# Fitting a minibinder to a helix and strand of shikimate kinase

A tyrosine near the C-terminus of shikimate kinase from Clostridia marked this binding site. In the starting design, several side chains of a 64-residue minibinder gathered around its ring, while the binder's second strand paired with a nearby target strand.

Target sequence: MTVTLIGMPGVGKSCMGKVLARRMKLKLIDGDKLIEQNTGRELHEIISTDGLDAFKKIEEDTLLSISGDGLVISPGGSAVYYEAAMEHFKSLGPVVYLYASPEVLTERLGDFSKRGIVLADGMTLTDLYLERAPLYEKYADIIIDCNGEEYQKYQNRLVTSLFAYKKYKAR

Starting binder: MSEEEEDREMFEEILDFARENGILLLFNPEKEQFIAAAVPKDMTEEDYRRYVKEKVAAYLASLQ

This is the structural model for those sequences.
Amino acid sequence: MTVTLIGMPGVGKSCMGKVLARRMKLKLIDGDKLIEQNTGRELHEIISTDGLDAFKKIEEDTLLSISGDGLVISPGGSAVYYEAAMEHFKSLGPVVYLYASPEVLTERLGDFSKRGIVLADGMTLTDLYLERAPLYEKYADIIIDCNGEEYQKYQNRLVTSLFAYKKYKAR
Amino acid sequence: MSEEEEDREMFEEILDFARENGILLLFNPEKEQFIAAAVPKDMTEEDYRRYVKEKVAAYLASLQ
């Protein structure tokens, strides 16, 4: 089984990806690291030197190149904007949306989220959420409620949902 | 065993596992989408189902 994780900054997607890969003996593929490995360049360097349009093409091509069984795919935050990449991930296995409300996400990110980290000028985390949430919901095969305070409960929800998904698809 | 009996046994296993872990597992058949959430202590399953339906917009999940 290959699994793709999507969700907002602050939901714990990176940590969940590592845990899932370890527990299910899957290989973690970090989309941003894969871009850096394939190009030999850091993401900010690609954007500053080649421009955003070139970066988007490199990102989409890199995501489309990911294939095989036994993976946990953790693409970058922009992946949901690439319809072809998202449909590709859905063909490999379930796409899992790790959901938390903007209020919970803001608390988890703390004060540094207000310093404009990876956000456009004047854009709040809530603005980004409103833009992306319809895309997360569109592509998700599984939605996991991550609003509670206990991380172990999110892992259990994910494992239970993967079991249900696998049973459903095997029918 | 009939296909309906196999499906019933499958969903019974899923429901038992979810309940043992305090998980509300919902399924939207139109999107073939699972939603997994906590069962709040001070909320009935029916109130929580209503909340999830509102979150999934116009899609109605068959809650069993």
């Amino acid at each position: 089984m290959t699994v793709t994780l999507i969700g907002m900054p602050g939901v714990g997607k990176s940590c969940m990806g590592k845990v899932l890969a370890r527990r299910m003996k899957l290989k973690l593929i970090d989309g941003d690291k894969l871009i850096e490995q394939n190009t030999g360049r850091e993401l900010h360097e690609i954007i500053s030197t080649d421009g955003l349009d070139a970066f988007k093409k490199i990102e989409e091509d890199t995501l489309l190149s990911i294939s095989g069984d036994g993976l946990v795919i953790s693409p970058g935050g922009s992946a949901v904007y690439y319809e072809a990449a998202m449909e590709h991930f859905k063909s490999l296995g379930p796409v899992v949306y790790l959901y938390a409300s903007p209020e919970v996400l803001t608390e988890r990110l703390g004060d540094f989220s207000k310093r404009g980290i990876v956000l456009a000028d004047g854009m709040t985390l809530t603005d980004l959420y409103l833009e992306r949430a319809p895309l997360y919901e569109k592509y998700a095969d599984i939605i996991i409620d991550c609003n509670g305070e206990e991380y172990q409960k999110y892992q259990n929800r994910l494992v239970t949902s993967l079991f249900a998904y696998k049973k459903y698809k095997a029918r | 065993m009939s296909e309906e009996e196999e499906d019933r046994e499958m969903f019974e296993e899923i429901l038992d596992f979810a309940r043992e872990n305090g998980i509300l597992l919902l399924f939207n058949p139109e999107k073939e989408q699972f939603i997994a959430a906590a069962v709040p202590k001070d909320m009935t399953e029916e109130d929580y189902r209503r909340y999830v339906k509102e979150k999934v917009a116009a899609y109605l999940a068959s809650l069993q």

All structures and binding outcomes here were computed predictions, not measurements. Each candidate was made from, and compared with, the best design so far, called the parent sequence. Residues numbered up to 64 below belong to the binder, and those with higher numbers to the target.

## Around Tyr168 and the paired strands

The first candidate carried glutamate in place of Phe27, whose ring had rested against the target's Tyr168. Predicted affinity decreased sharply, and the complex could not be modelled with confidence. A charged carboxylate was probably a poor substitute for an aromatic surface beside the tyrosine.

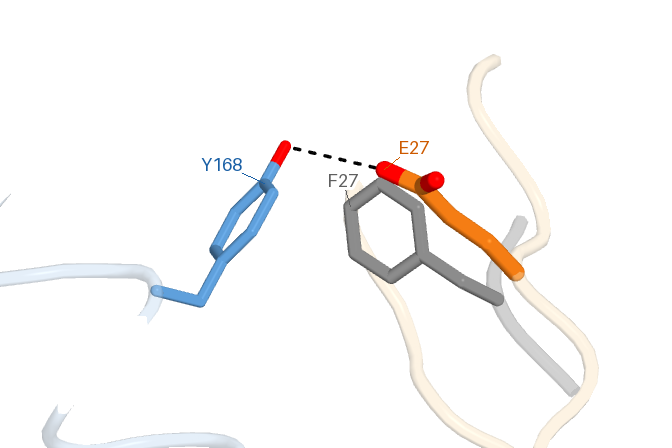
Glutamate (orange) in place of Phe27 (gray), with the target's Tyr168 in blue. Here and below, any dashes link polar atoms that lie close in one sampled model; the text counts only contacts that most of the models share.

Next came isoleucine in place of Phe17 and aspartate in place of Gln33. Phe17 had touched Thr160, while Gln33 had lain against Ile143 and hydrogen-bonded to the backbone of Glu137 and Ala140. The pair was predicted to destabilize the complex greatly, and no reliable arrangement emerged. Aspartate is shorter than glutamine and lacks its hydrogen-bond donor, which may have mattered, though either edit could have been responsible.

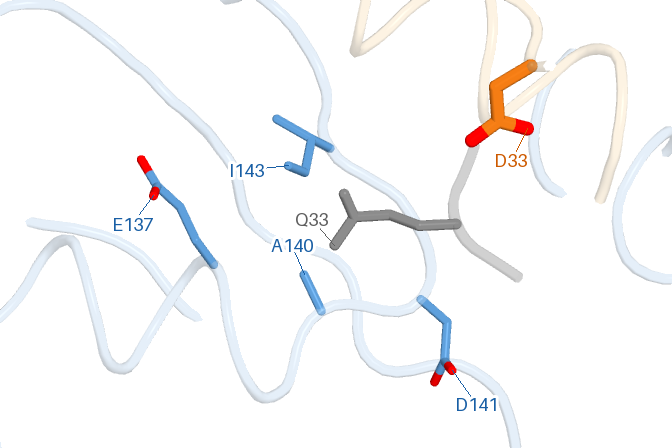
Aspartate in place of Gln33, overlaid on the parent's pose near Glu137, Ala140 and Ile143.

Histidine in place of Phe27 and arginine in place of Gln33 altered the same Tyr168 contact and backbone hydrogen bonds. Predicted affinity fell steeply, leaving the binder's placement uncertain. Histidine may have been too polar, or arginine too long for the space glutamine had occupied.

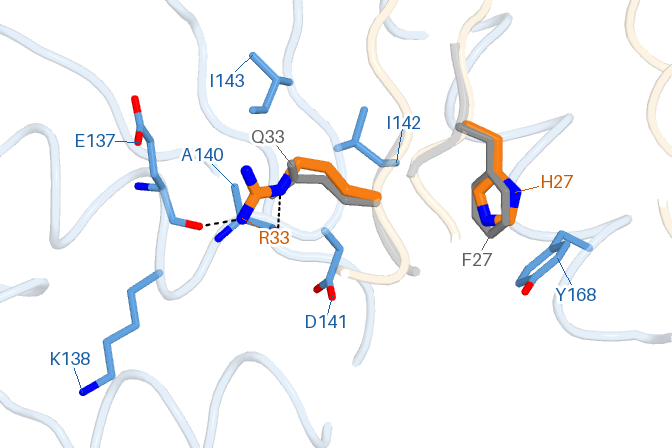
Arginine in place of Gln33 and histidine in place of Phe27, with Glu137, Ala140 and Tyr168.

Another candidate put isoleucine in place of Phe34, serine in place of Ile35 and histidine in place of Ala36. Phe34 had nestled among Ala164, Tyr165 and Tyr168, and Ile35 against Ile143. The backbones of residues 34 and 36 had paired with Asp141, Ile143 and Asp145. A large decrease in predicted affinity followed, without a dependable model of the complex. Together, the edits plausibly removed nonpolar packing and crowded the paired strands.

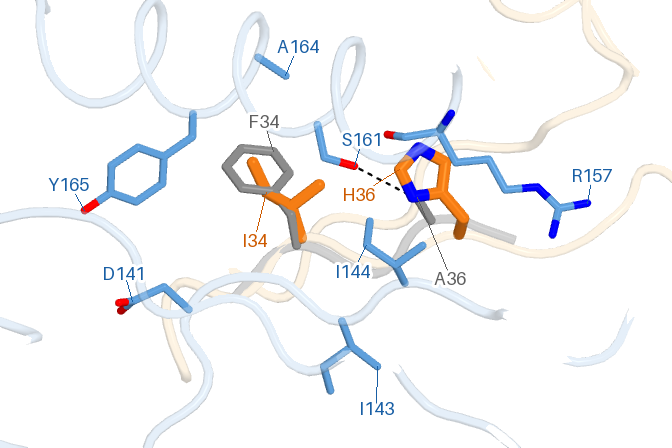
Isoleucine in place of Phe34 and histidine in place of Ala36, near Ile143, Arg157 and Tyr165.

Isoleucine in place of Phe27, the neighbor of Tyr168, was then tried alone. It was predicted to destabilize the complex. Isoleucine still reached Tyr168 and Phe34 gained contact with Ile142, but the binder's Glu32 lost both its hydrogen bond and its packing with the tyrosine. Nonpolar character seemed to meet only part of the need here, with phenylalanine's flat ring perhaps also organizing its neighbors.

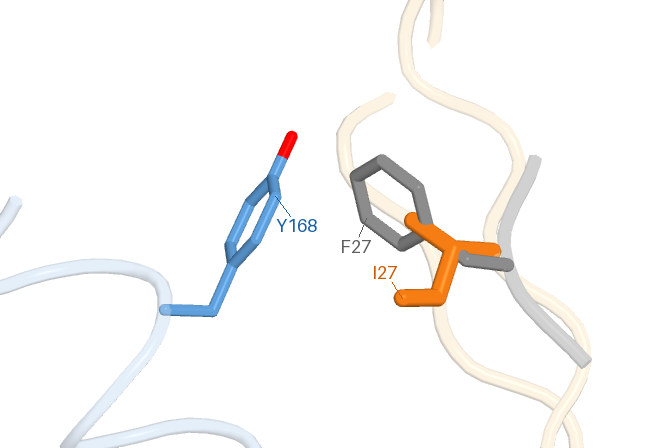
Isoleucine in place of Phe27, beside Tyr168.

## Near Asp145, Arg157 and Thr160

With the starting design still the parent sequence, glycine went in place of Ala37 and leucine in place of Met43. Ala37 had pressed against Asp145, whereas Met43 had no lasting target contact. Predicted affinity increased greatly, and this candidate became the parent sequence. Gly37 only grazed Asp145 and Arg157, and Leu43 found no steady partner. Elsewhere, Glu13 packed against Lys167 and Asn21 gained a backbone hydrogen bond to Asn156. Removing a methyl group may have let the binder settle differently, although neither edit was tested alone.

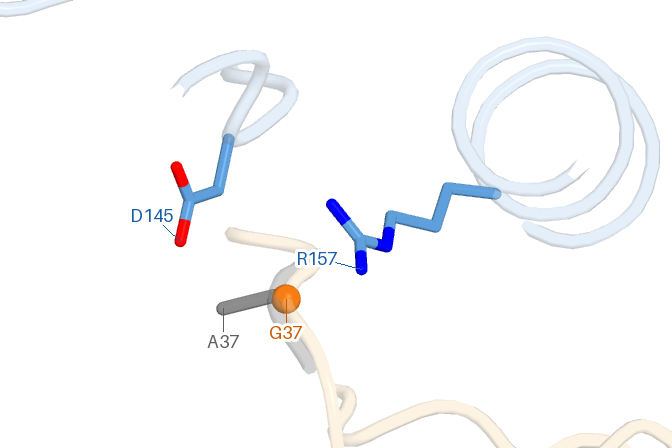
Glycine in place of Ala37, with Asp145 and Arg157.

The following candidate combined aspartate in place of Phe17, valine in place of Ala18, methionine in place of Ile23 and leucine in place of Ile35. Phe17 had touched Thr160 and Phe163, Ala18 had brushed Thr160, Ile23 had met Arg157 and Thr160, and Ile35 had covered Ile143. The set was predicted to be strongly destabilizing, and its binding geometry was unresolved. Placing a charge near Phe163 was one possible cause among several.

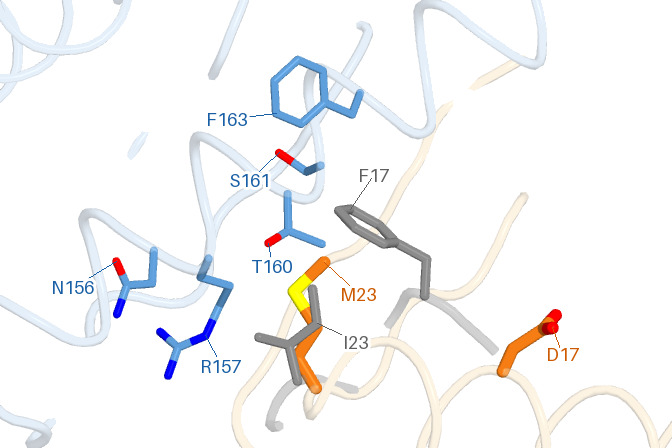
Methionine in place of Ile23 and aspartate in place of Phe17, near Arg157, Thr160 and Phe163.

Valine in place of Ile23 shortened the loop side chain that lay against Arg157 and Thr160. Predicted affinity increased, and the edit was carried forward. Val23 kept both contacts and added Asn156, while Lys41 formed a salt bridge with Glu150. The recently gained Glu13 packing and Asn21 hydrogen bond disappeared. A slightly smaller branched side chain probably seated the loop better against the target helix.

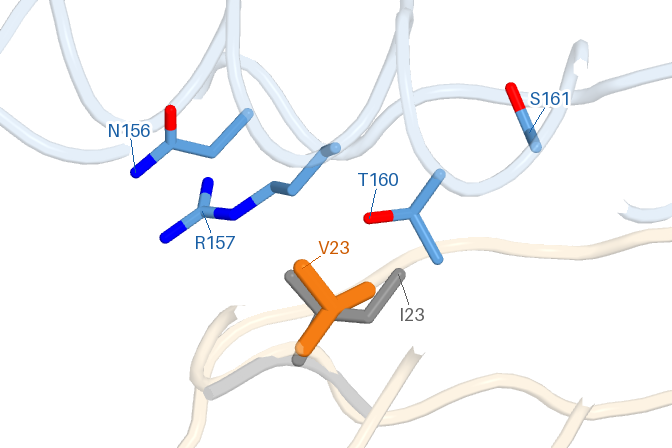
Valine in place of Ile23, with Asn156, Arg157 and Thr160.

## Along the target helix

Alanine in place of Glu13 was paired with leucine in place of Phe34. Glu13 had formed a salt bridge with Lys167, and Phe34 had sat among Ala164, Tyr165 and Tyr168. This time predicted affinity decreased. The salt bridge vanished, and Leu34 kept the strand pairing but touched Ser161 instead of the ring's former partners. Met10, Val23 and Leu25 also lost contacts. Both the missing charge pair and the missing ring could have contributed.

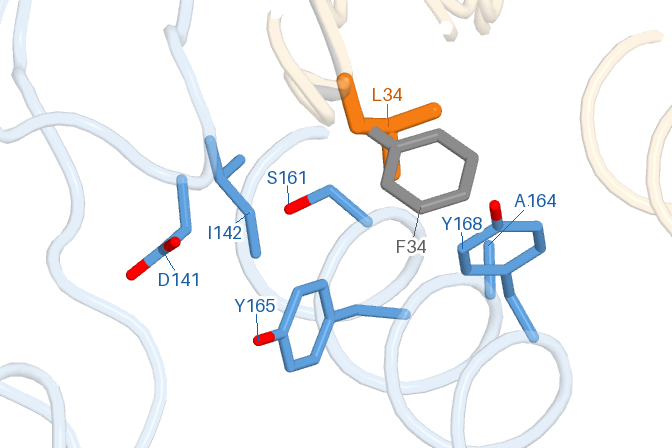
Leucine in place of Phe34, among Ser161, Ala164, Tyr165 and Tyr168.

The next edits were leucine in place of Asp7, tyrosine in place of Phe17 and alanine in place of Gly37. Asp7 had skimmed Arg171, Phe17 had met Thr160 and Phe163, and Gly37 had lightly touched Asp145 and Arg157. They were predicted to destabilize the complex severely. Leu7 had no steady partner, Tyr17 kept only Thr160, and Ala37 again pressed on Asp145. Met10 lost Lys167 and Arg171, and the Glu13 salt bridge broke. The result fitted a preference for glycine at position 37 without proving it.

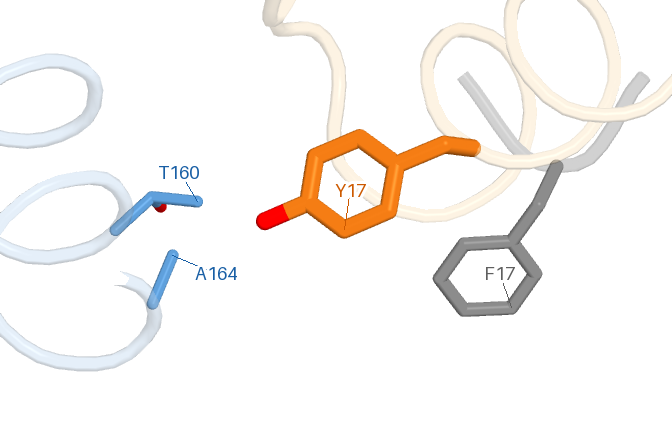
Tyrosine in place of Phe17, near Thr160 and Ala164, with the parent binder overlaid on the new pose.

Valine in place of Phe17 came with glycine in place of Asp42, glutamate in place of Asp47 and lysine in place of Leu63. Of the old residues, only Phe17 had steadily touched the target, at Thr160 and Phe163. The combination was predicted to stabilize the complex and became the parent sequence. Val17 retained Phe163, and Asn21 hydrogen-bonded to Thr160, though the Lys41 salt bridge was lost. The other new residues made no lasting contacts in this model. The smaller valine may have opened Thr160 to Asn21, but its contribution was not isolated.

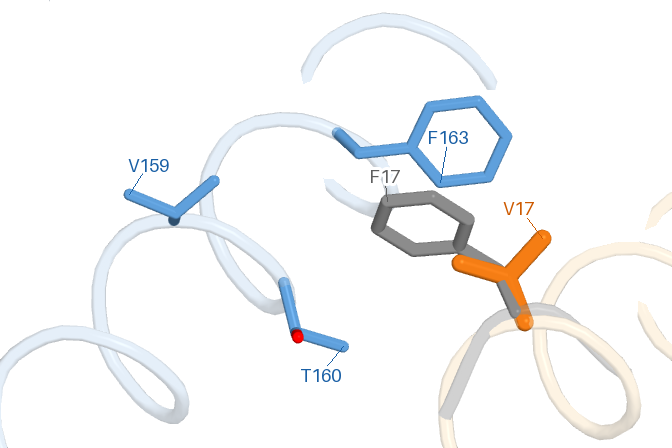
Valine in place of Phe17, with Val159, Thr160 and Phe163.

A further candidate had isoleucine in place of Val23, glutamate in place of Lys31 and glutamate in place of Ile35. Val23 had contacted Asn156, Arg157 and Thr160, Lys31 had just reached Glu137, and Ile35 had rested on Ile143. Predicted affinity dropped sharply, with no trustworthy placement of the binder. Besides undoing a favorable edit, this added negative charge near the target's Glu137, Asp141 and Asp145, which probably caused repulsion.

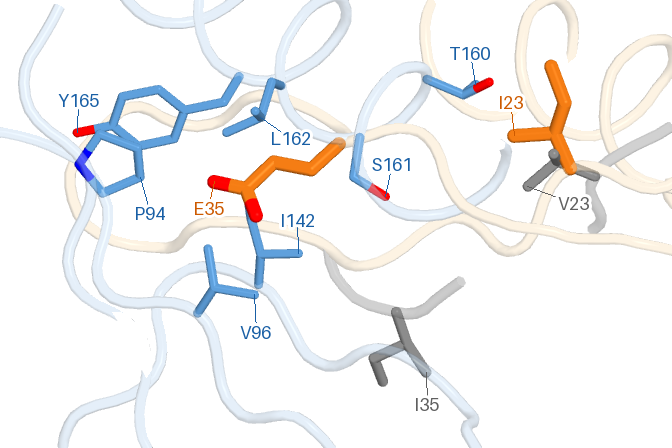
Isoleucine in place of Val23 and glutamate in place of Ile35, overlaid on the parent's pose, with Ile142, Thr160 and Tyr165.

Glutamate in place of Ala18, tryptophan in place of Phe27, valine in place of Glu32 and valine in place of Ala36 were tried together. Ala18 had grazed Thr160, Phe27 and Glu32 had engaged Tyr168, and Ala36 had paired with the target strand while touching Arg157. The prediction was a large destabilization, and no convincing complex formed. Extra bulk and the removal of Glu32's hydrogen-bonding group were both plausible causes.

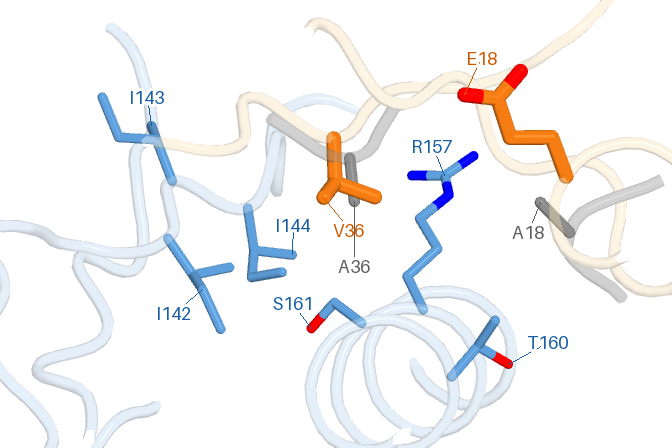
Valine in place of Ala36 and glutamate in place of Ala18, near Ile143, Arg157 and Thr160.

Alanine in place of Val23 trimmed the side chain that met Asn156, Arg157 and Thr160. Predicted affinity decreased. Ala23 no longer reached Asn156, and Phe11 lost contact with Tyr168. Since valine had also outperformed isoleucine as a single edit, this position appeared to favor an intermediate size.

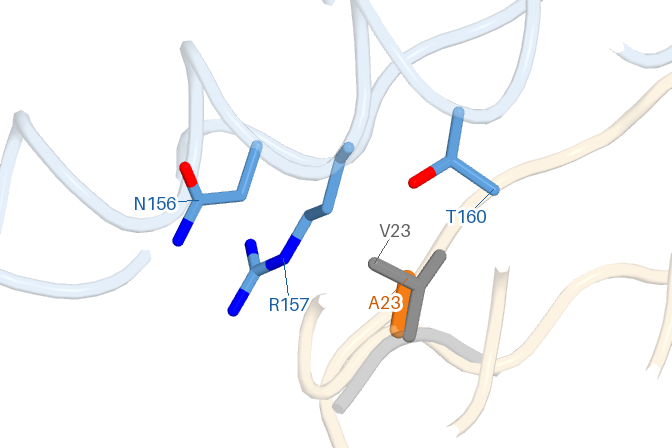
Alanine in place of Val23, with Asn156, Arg157 and Thr160.

## Across the binder's strands

Arginine in place of Glu6 and aspartate in place of Glu12 accompanied methionine in place of Leu25. Neither glutamate had a steady target partner, while Leu25 had touched Ser161. Predicted affinity increased, and all three edits entered the parent sequence. Met25 spanned Thr160, Ser161 and Ala164, although Asn21 lost its hydrogen bond to Thr160. Arg6 and Asp12 made no lasting contacts. Methionine's longer, flexible chain offered the most visible explanation, but indirect effects of the other edits remained possible.

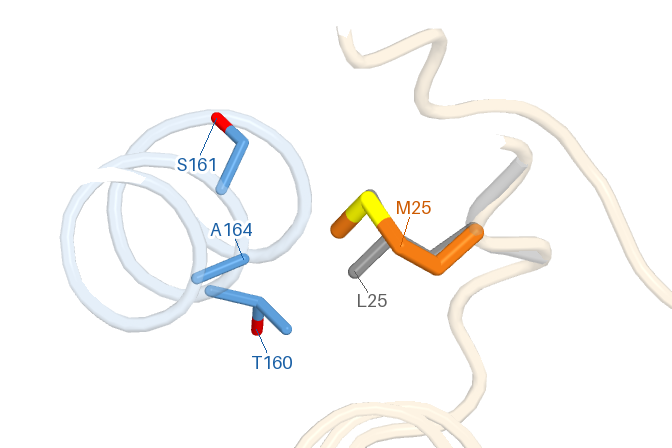
Methionine in place of Leu25, with Thr160, Ser161 and Ala164.

Then came aspartate in place of Glu32 and leucine in place of Gly37. Glu32 had engaged Tyr168 and formed a salt bridge with Arg171, while Gly37 had brushed Asp145 and Arg157. These edits were predicted to destabilize the complex. Asp32 held Tyr168 but lost Arg171, Leu37 leaned on Asp145, and Val23 lost Asn156. The shorter acid probably lacked reach, and leucine may have displaced the binder.

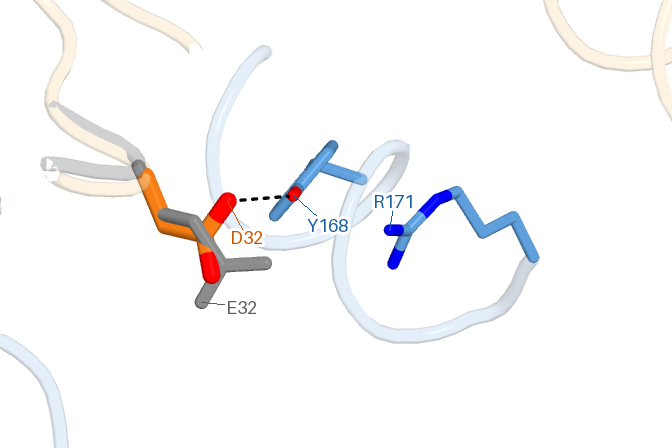
Aspartate in place of Glu32, with Tyr168 and Arg171.

Another combination put alanine in place of Met25, arginine in place of Lys31, glycine in place of Ala36 and serine in place of Val56. Met25 had spanned Thr160, Ser161 and Ala164, Lys31 had skimmed Glu137, Ala36 had met Arg157 and the target strand, and Val56 had no steady partner. Predicted affinity was essentially unchanged, so the parent sequence stayed. Packing from positions 25 and 36 disappeared, as did that of Gln33 and Ile35 against Ile143, but the strand pairing survived. New hydrogen bonds from Arg31 to the Glu137 backbone and from Asn21 to Thr160 may have compensated, along with contact between Gln33 and Asp141.

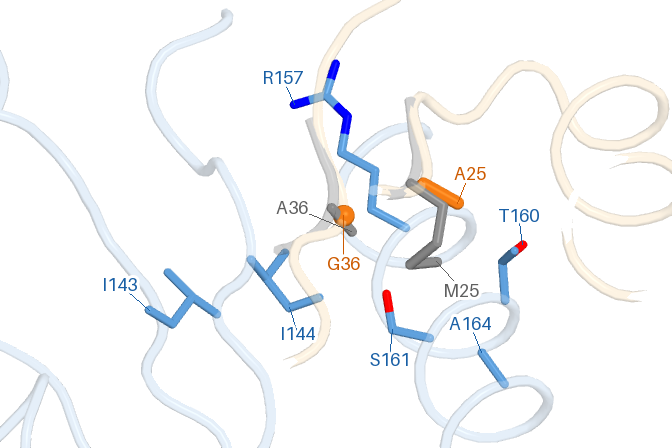
Glycine in place of Ala36 and alanine in place of Met25, near Ile143, Arg157, Ser161 and Ala164.

Methionine in place of Gln33 was combined with arginine in place of Phe34. Gln33 had bonded to the backbone of Glu137 and Ala140, and Phe34 had lain among Ala164, Tyr165 and Tyr168. Predicted affinity decreased greatly, and the binder could not be placed reliably. Methionine could not supply glutamine's hydrogen bonds, and arginine likely brought charge into a largely nonpolar pocket.

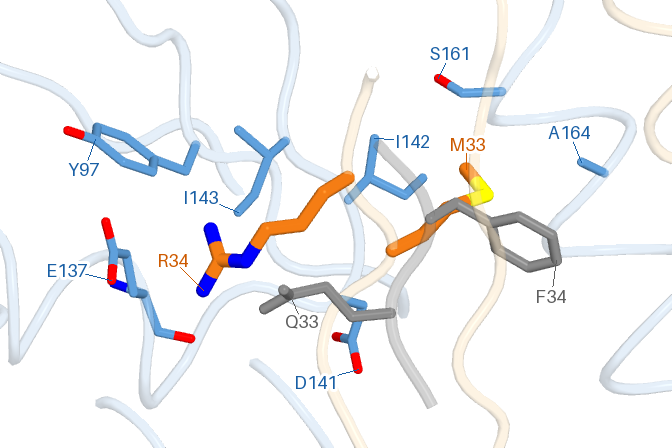
Arginine in place of Phe34 and methionine in place of Gln33, overlaid on the parent's pose near Glu137, Ile143 and Ala164.

## What the target wants from a binder

The best design overall was the candidate that introduced Arg6, Asp12 and Met25. It inherited Val17, Val23, Gly37, Gly42, Leu43, Glu47 and Lys63. Its interface was modelled with confidence, and its predicted affinity was far above that of the start.

Final binder: MSEEERDREMFDEILDVARENGVLMLFNPEKEQFIAGAVPKGLTEEEYRRYVKEKVAAYLASKQ

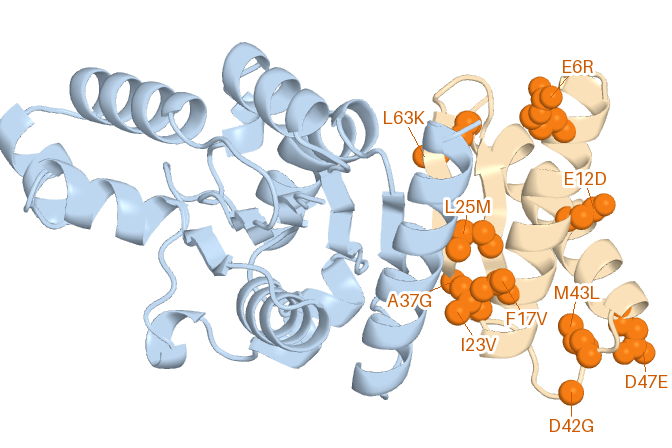
The final complex, with the target pale blue, the binder pale orange and side chains that differ from the start as orange spheres.

The predictions favored a strand whose backbone at positions 34 and 36 paired with the target's Asp141, Ile143 and Asp145, supported by phenylalanines at 27 and 34 against Tyr168. Polar side chains with enough reach bordered this core: Glu32 for Tyr168 and Arg171, Gln33 for the backbone of Glu137 and Ala140, and Glu13 for Lys167. In the final model, Lys63 also formed a salt bridge with Glu137.

Along the target helix, the favored surface was nonpolar, built from Met10, Phe11, Ile14, Val17, Val23 and Met25. Single edits directly supported valine at 23 and phenylalanine at 27. Glycine at 37, valine at 17 and methionine at 25 were favored only alongside other edits, and one combination gave up Met25 at no clear cost.

The predictions argued against an acid at 27 and, less directly, against charge at 17, 34 or 35, loss of the amide at 33, and added bulk at 18, 36 or 37.